The target is a Zn-ribbon domain-containing OB-fold protein from Pigmentiphaga.

Target sequence: MKYLAPDPHGIAAEHWRAAAEGRLALPYCMACAAFHWPPRAACPRCGGRPGWRDAGGEGRLAAWSVVRRPVHPALRDEAPYAVGLVELDEGVRLFTHVAAADPGALRAGMRLRCEMRATLDPAIHVPVFIVEGS

Starting antibody Fv, numbered sequentially along each chain: VH: QVQLQESGPGLVKPSETLSLTCAVSGYSISSLYLWGWIRQPPGKGLEWIGSIDENEDTYYNPSLKSRVTISVDTSKNQFSLKLSSVTAADTAVYYCAGDSTRRLDFDNWGQGTLVTVSS VL: QSVLTQPPSVSAAPGQKVTISCSGSSSNSGGQRVSWYQQLPGTAPKLLIYDNKKRPSGIPDRFSGSKSGTSATLGITGLQTGDEADYYCGTVEPGQVYVFGGGTKLEIK

A model of the two together, with the target as the first chain:
Amino acid sequence: MKYLAPDPHGIAAEHWRAAAEGRLALPYCMACAAFHWPPRAACPRCGGRPGWRDAGGEGRLAAWSVVRRPVHPALRDEAPYAVGLVELDEGVRLFTHVAAADPGALRAGMRLRCEMRATLDPAIHVPVFIVEGS
Amino acid sequence: QVQLQESGPGLVKPSETLSLTCAVSGYSISSLYLWGWIRQPPGKGLEWIGSIDENEDTYYNPSLKSRVTISVDTSKNQFSLKLSSVTAADTAVYYCAGDSTRRLDFDNWGQGTLVTVSS
Amino acid sequence: QSVLTQPPSVSAAPGQKVTISCSGSSSNSGGQRVSWYQQLPGTAPKLLIYDNKKRPSGIPDRFSGSKSGTSATLGITGLQTGDEADYYCGTVEPGQVYVFGGGTKLEIK
């Protein structure tokens, strides 16, 4: 599967830097002892200054969509493929890539594990969630 | 490889302040994420004392909070513990430890130093 | 403050397997992650398992971890005499409070 490179700059830069090292870095509020997403200047729960910590990369499939007619020419031959809303065990939801041998077999609640995969720019990696046990 | 080493007096009198320093080598302390002090009374389990993060914010065990100060000196690549008003119950092996990987766990530990509180 | 409960001791023969439990309170919120530490006699603790089940570099795969709800388990297979140690679970709670379990002494008979 081919992956498009995100813009690795801006408020999410630490997320992409860590992904290139195989780590799922997410914003973390020390006062709440909790992760959040997306990155923000202030913790959405308490208003404190967030930092960055590594999440474990495991969760469940909450929702998904199967892309059958991709708009981007580089992905034309990759269809069908899935994107999904992943609920991490840390209580954070990510909209990201879901890799499955059969996207039509995806079901809510499936256990997922994060893997970092190179994009079309080999210096840039993205989180891809894989059905555990597959 | 990150290495940590505790130093300080091994004997402290009751009511005085226990003061320890952790020297960090192989890595800059300013590029690390969380540094902590953990103690273990002889024959007993581990007790987290407190931590300091990369922003110099401190977090303390509520049972010890009124007596604990943790600080960092980035120019010396060191962080320290002060525990005031000690009693015999504070006799323990004191460890410094660090989270060098941002996983919120202690992946590097010093060798430990025994501090005895006795008159 | 939460309590992490571990059995005080477990024992097994060389080559066998053992599990060590770590049970937390029902006040777990936000997806609490469990770490395990090994403390060999006379030494400092060493990180054995992080993120519930992941092994740091250099930790053999006969050490495994799992978590279900507020309960976590350390598994050790192919027991060796060098595995005789104290094992601690640990976790982080709101306010960045770190909590260790009471520890489990593993005896190899």

All structures and binding effects described here are predicted by computation, not measured in a laboratory.

Heavy-chain L104→Y + light-chain G30→L + P94→M weakens predicted binding relative to the starting design, which remains the reference. Heavy-chain L104 in CDR-H3 normally rests against target Y28 and R53, while the two light-chain residues only graze the target. A larger tyrosine may crowd that site, but the variant has no reliable pose to show it.

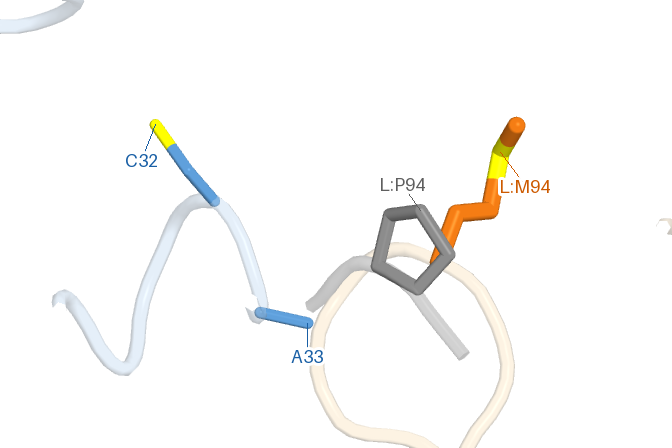
Light-chain P94→M near target C32 and A33, overlaid on the earlier pose, with the old side chain gray, the new one orange and target residues blue. In every panel, a dashed line is a polar contact in that particular model; the text follows the consensus of the predictions, so the two can differ.

With heavy-chain E54→D + R102→W + light-chain G30→S, predicted binding is much weaker. In the reference, heavy-chain E54 forms a salt bridge with target R53, and heavy-chain R102 forms one with target E14. Shortening one partner and neutralizing the other plausibly disrupts both pairs, although the variant cannot be placed with confidence.

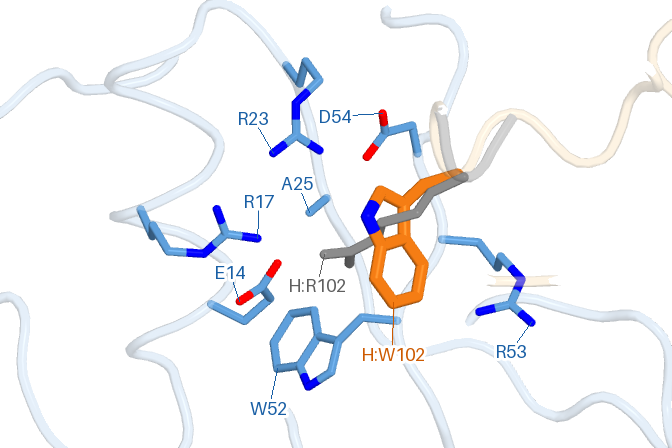
Heavy-chain R102→W, overlaid on the earlier pose, with target E14, W52, R53 and D54.

Light-chain S29→L + E93→M is computed to be favorable and becomes the reference. Position 29 makes no persistent contact, and position 93 only brushes target A33 before and after. Light-chain Q32 gains a hydrogen bond to the backbone of target A33, which suggests an indirect effect on CDR-L1.

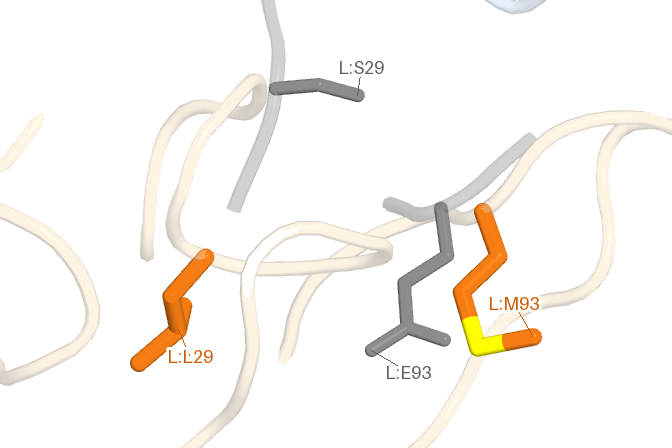
Light-chain E93→M and S29→L, with no target residue near enough to draw.

Heavy-chain L34→A + light-chain G30→R + G31→Y strengthens predicted binding and is carried forward. Light-chain Y31 lies against target E90 and G91, where glycine made no lasting contact, and light-chain R30 just reaches target D89. Heavy-chain A34 gives up a marginal contact with target M30, and light-chain K53 no longer sits near the like-charged target R111. The added aromatic surface may contribute, though its effect is not isolated.

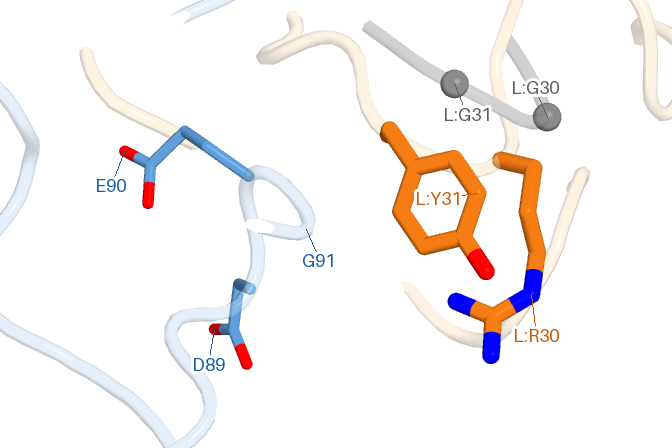
Light-chain G31→Y and G30→R beside target D89, E90 and G91.

The single substitution heavy-chain W35→L is computed to be favorable and joins the reference. Neither side chain in this CDR-H1 position touches the target consistently, so the contacts do not explain the gain.

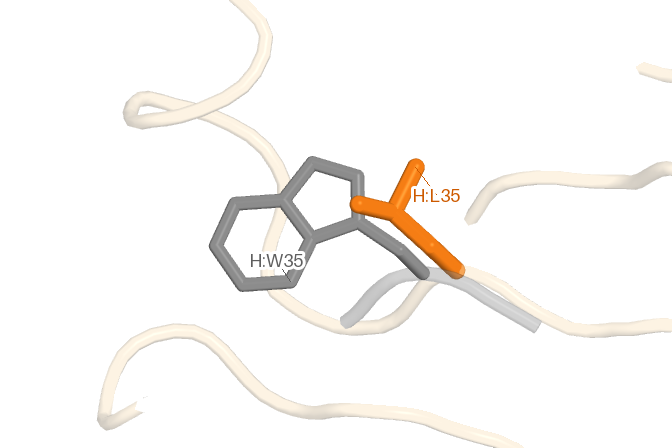
Heavy-chain W35→L, with no target residue within drawing range.

Light-chain Q32→L + R33→L + D51→N is computed to be strongly unfavorable and is discarded. Light-chain L33 still packs against target F35 and E90, but lacks arginine's salt bridge to E90 and hydrogen bond to the D54 backbone. Light-chain L32 likewise loses the bond to target A33. A new hydrogen bond from light-chain N51 to the target A55 backbone apparently cannot offset these polar losses.

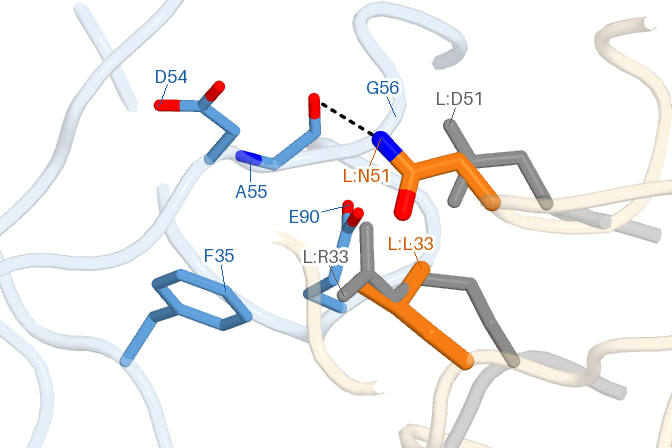
Light-chain R33→L and D51→N with target F35, D54, A55, G56 and E90.

Predicted binding is also much weaker for heavy-chain T101→G + L104→D + light-chain Y31→G, which yields no dependable pose. Heavy-chain T101 has little contact to lose. The other substitutions remove the leucine that meets target Y28 and R53 and the ring that covers target E90 and G91, so lost packing is a likely cause.

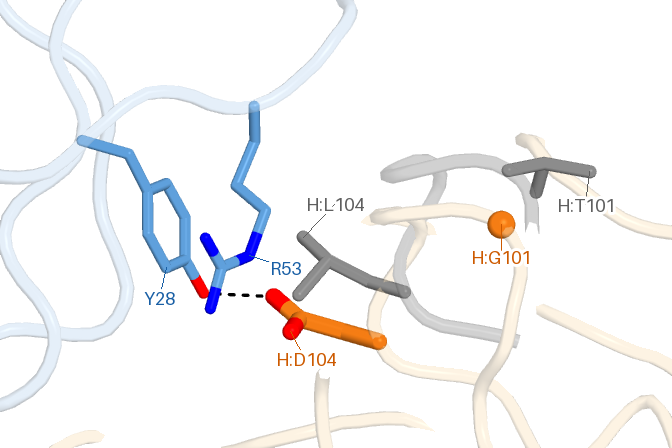
Heavy-chain L104→D and T101→G near target Y28 and R53.

Heavy-chain Y33→D + Y59→E + light-chain G95→N makes predicted binding far weaker. Heavy-chain D33 keeps its main-chain hydrogen bond to target R53 but loses tyrosine's packing there. Heavy-chain E59 puts a charge against the nonpolar target M30 and A31, and light-chain N95 loses glycine's backbone hydrogen bond to target A31. Hydrogen bonds form in CDR-H2, but salt bridges to target D54 and E132 disappear, and the cost cannot be assigned to one substitution.

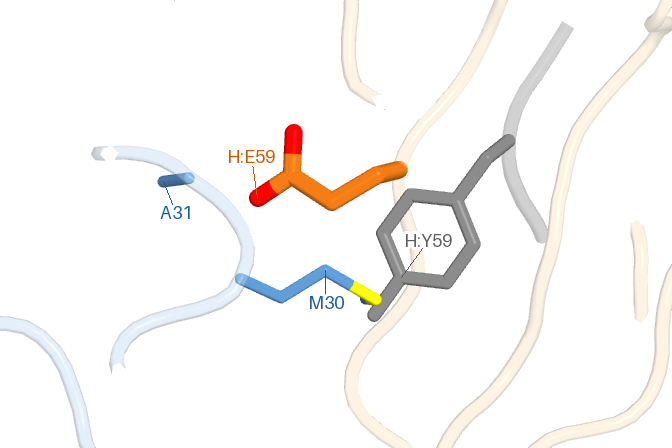
Heavy-chain Y59→E beside target M30 and A31.

Heavy-chain R102→E + light-chain P94→I is computed to be highly unfavorable. Heavy-chain R102 pairs with target E14 and D54 in the reference, and a glutamate would probably be repelled by both. The antibody adopts a different pose, in which light-chain residue 94 leaves target C32 for V83, F95, T96 and H97.

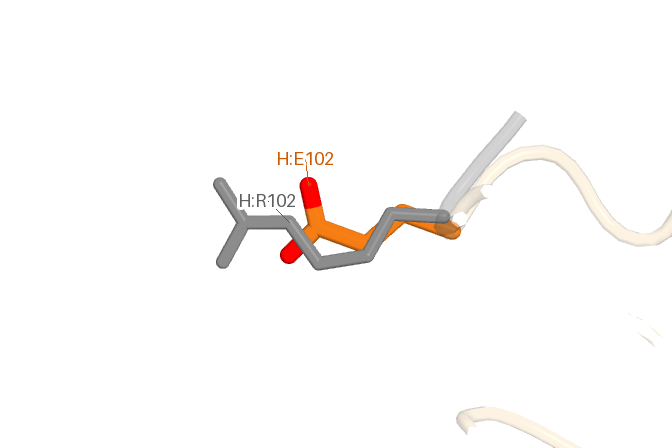
Heavy-chain R102→E, with the old binder overlaid on the new pose and no target residue close enough to draw.

For heavy-chain S31→N + light-chain V34→I + V97→R, predicted binding is stronger, and this variant becomes the reference. None of these positions holds a stable target contact before or after. An effect on loop shape is possible, but the contacts offer no explanation.

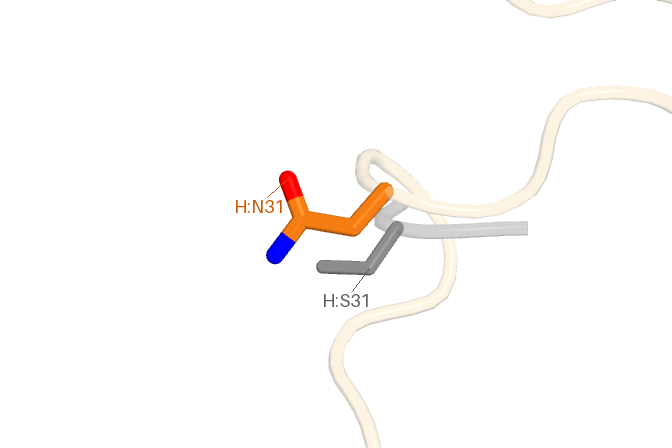
Heavy-chain S31→N, with no target residue near enough to show.

Heavy-chain R103→D + light-chain Y31→T gives much weaker predicted binding and is not kept. Heavy-chain D103 places a negative charge near target D54, and the neighboring R102 loses its salt bridge to that residue. Light-chain T31 reaches target E90 but no longer G91. Repulsion and reduced packing may both contribute.

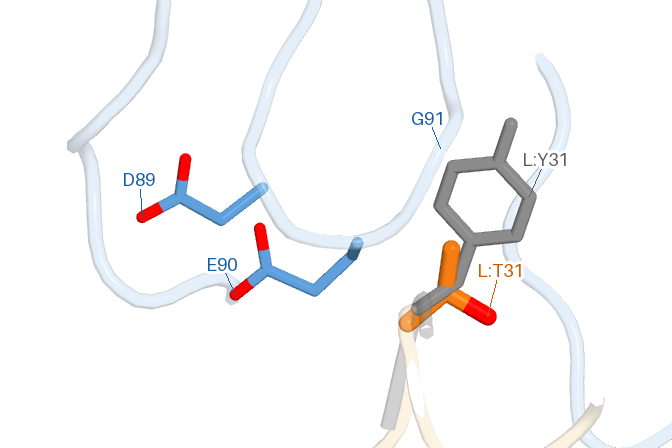
Light-chain Y31→T with target D89, E90 and G91.

Heavy-chain L104→E + light-chain K53→R + Q96→S is computed to be unfavorable. Heavy-chain E104 retains leucine's packing and adds a salt bridge to target R53, while light-chain R53 preserves lysine's pairing with target E58 and E132. The shorter light-chain S96 still bonds to target M30 but loses glutamine's hydrogen bond and packing with target Y28. That loss, or the cost of partly burying a carboxylate, may outweigh the new salt bridge.

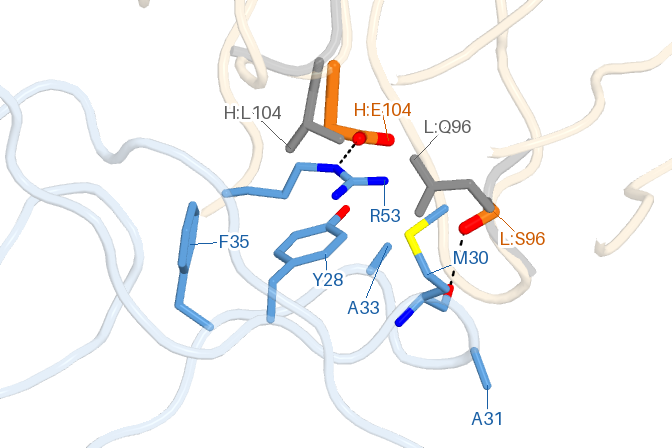
Heavy-chain L104→E and light-chain Q96→S with target Y28, M30, F35 and R53.

Predicted binding is weaker with heavy-chain Y33→I + N55→F + light-chain R33→N. Heavy-chain F55 extends its packing from target R49 to M30, P50 and G51, but heavy-chain I33 loses the main-chain bond to target R53. Light-chain N33 hydrogen-bonds to target E90 without arginine's charge or its reach to F35 and D54. The extra nonpolar contact seems insufficient compensation.

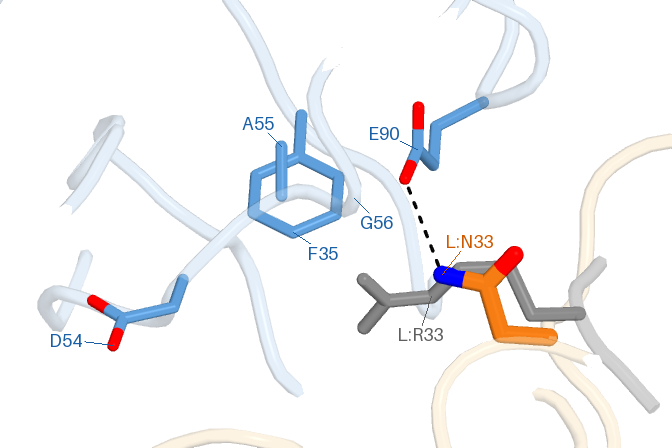
Light-chain R33→N with target F35, D54 and E90.

Heavy-chain Y33→L + light-chain Y31→H is computed to be unfavorable, leaving the reference unchanged. Light-chain H31 preserves the packing on target E90 and G91 and adds a hydrogen bond to the D89 backbone. Heavy-chain L33 still touches target R53 but loses the main-chain bond. As in the preceding variant, the salt bridge to target D54 and the hydrogen bond to target Y28 also vanish, suggesting that heavy-chain Y33 helps position the surrounding interface.

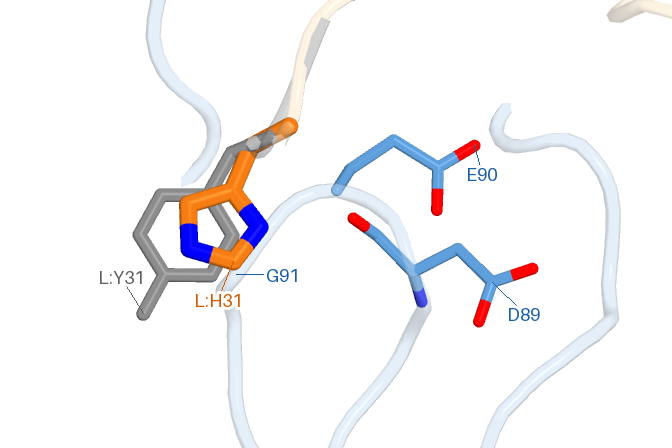
Light-chain Y31→H beside target D89, E90 and G91.

Light-chain R33→Y alone makes predicted binding much weaker and is rejected. Tyrosine packs against target F35, R53 and E90 and hydrogen-bonds to E90, but the salt bridge and the bond to the target D54 backbone are gone. The pose shifts, breaking the heavy-chain E54 pairing with target R53 and the heavy-chain N55 contact with target R49. Together with the leucine and asparagine variants, this points to a need for arginine's length and charge.

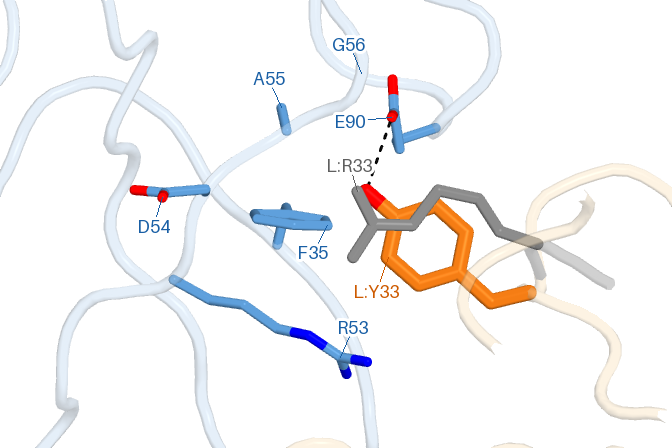
Light-chain R33→Y with target F35, R53, D54 and E90.

The best design carries heavy-chain S31→N + L34→A + W35→L and light-chain S29→L + G30→R + G31→Y + V34→I + E93→M + V97→R. Its interface is modelled with confidence, and its predicted binding is much stronger than that of the starting design.

Its sequence is: VH: QVQLQESGPGLVKPSETLSLTCAVSGYSISNLYALGWIRQPPGKGLEWIGSIDENEDTYYNPSLKSRVTISVDTSKNQFSLKLSSVTAADTAVYYCAGDSTRRLDFDNWGQGTLVTVSS VL: QSVLTQPPSVSAAPGQKVTISCSGSSSNLRYQRISWYQQLPGTAPKLLIYDNKKRPSGIPDRFSGSKSGTSATLGITGLQTGDEADYYCGTVMPGQRYVFGGGTKLEIK

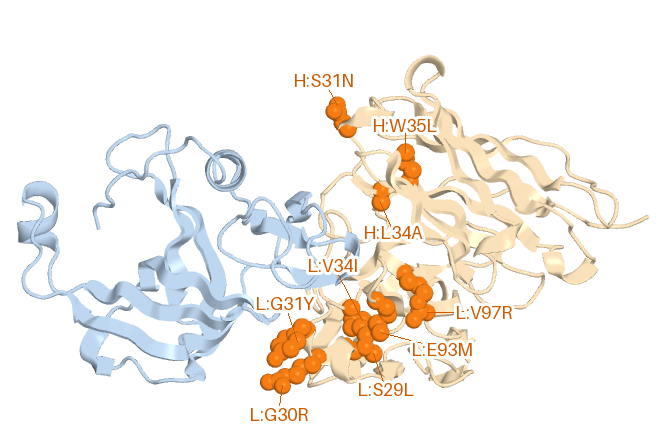
The whole final complex, with the target pale blue, the antibody pale orange and side chains that differ from the start as orange spheres.

The predictions favor a binder that complements this target's charges. Light-chain R33, the best-supported requirement, meets target E90, heavy-chain R102 meets target E14 and D54, and light-chain K53 meets target E58 and E132. Acidic heavy-chain E54 and D57 pair with target R53 and R49, respectively.

Around these pairs, the models favor aromatic rings at heavy-chain 33 and 59 and light-chain 31, against target R53, M30 and E90–G91, respectively. They also favor leucine at heavy-chain 104, glycine at light-chain 95, and glutamines at light-chain 32 and 96 for hydrogen bonds to target A33 and Y28. Most of these preferences are inferred from combined substitutions. The predicted gains come from peripheral or noncontacting positions and leave this core intact. The changes to avoid are replacing light-chain R33 or heavy-chain R102, placing acids near target D54, and trading established polar contacts for extra packing.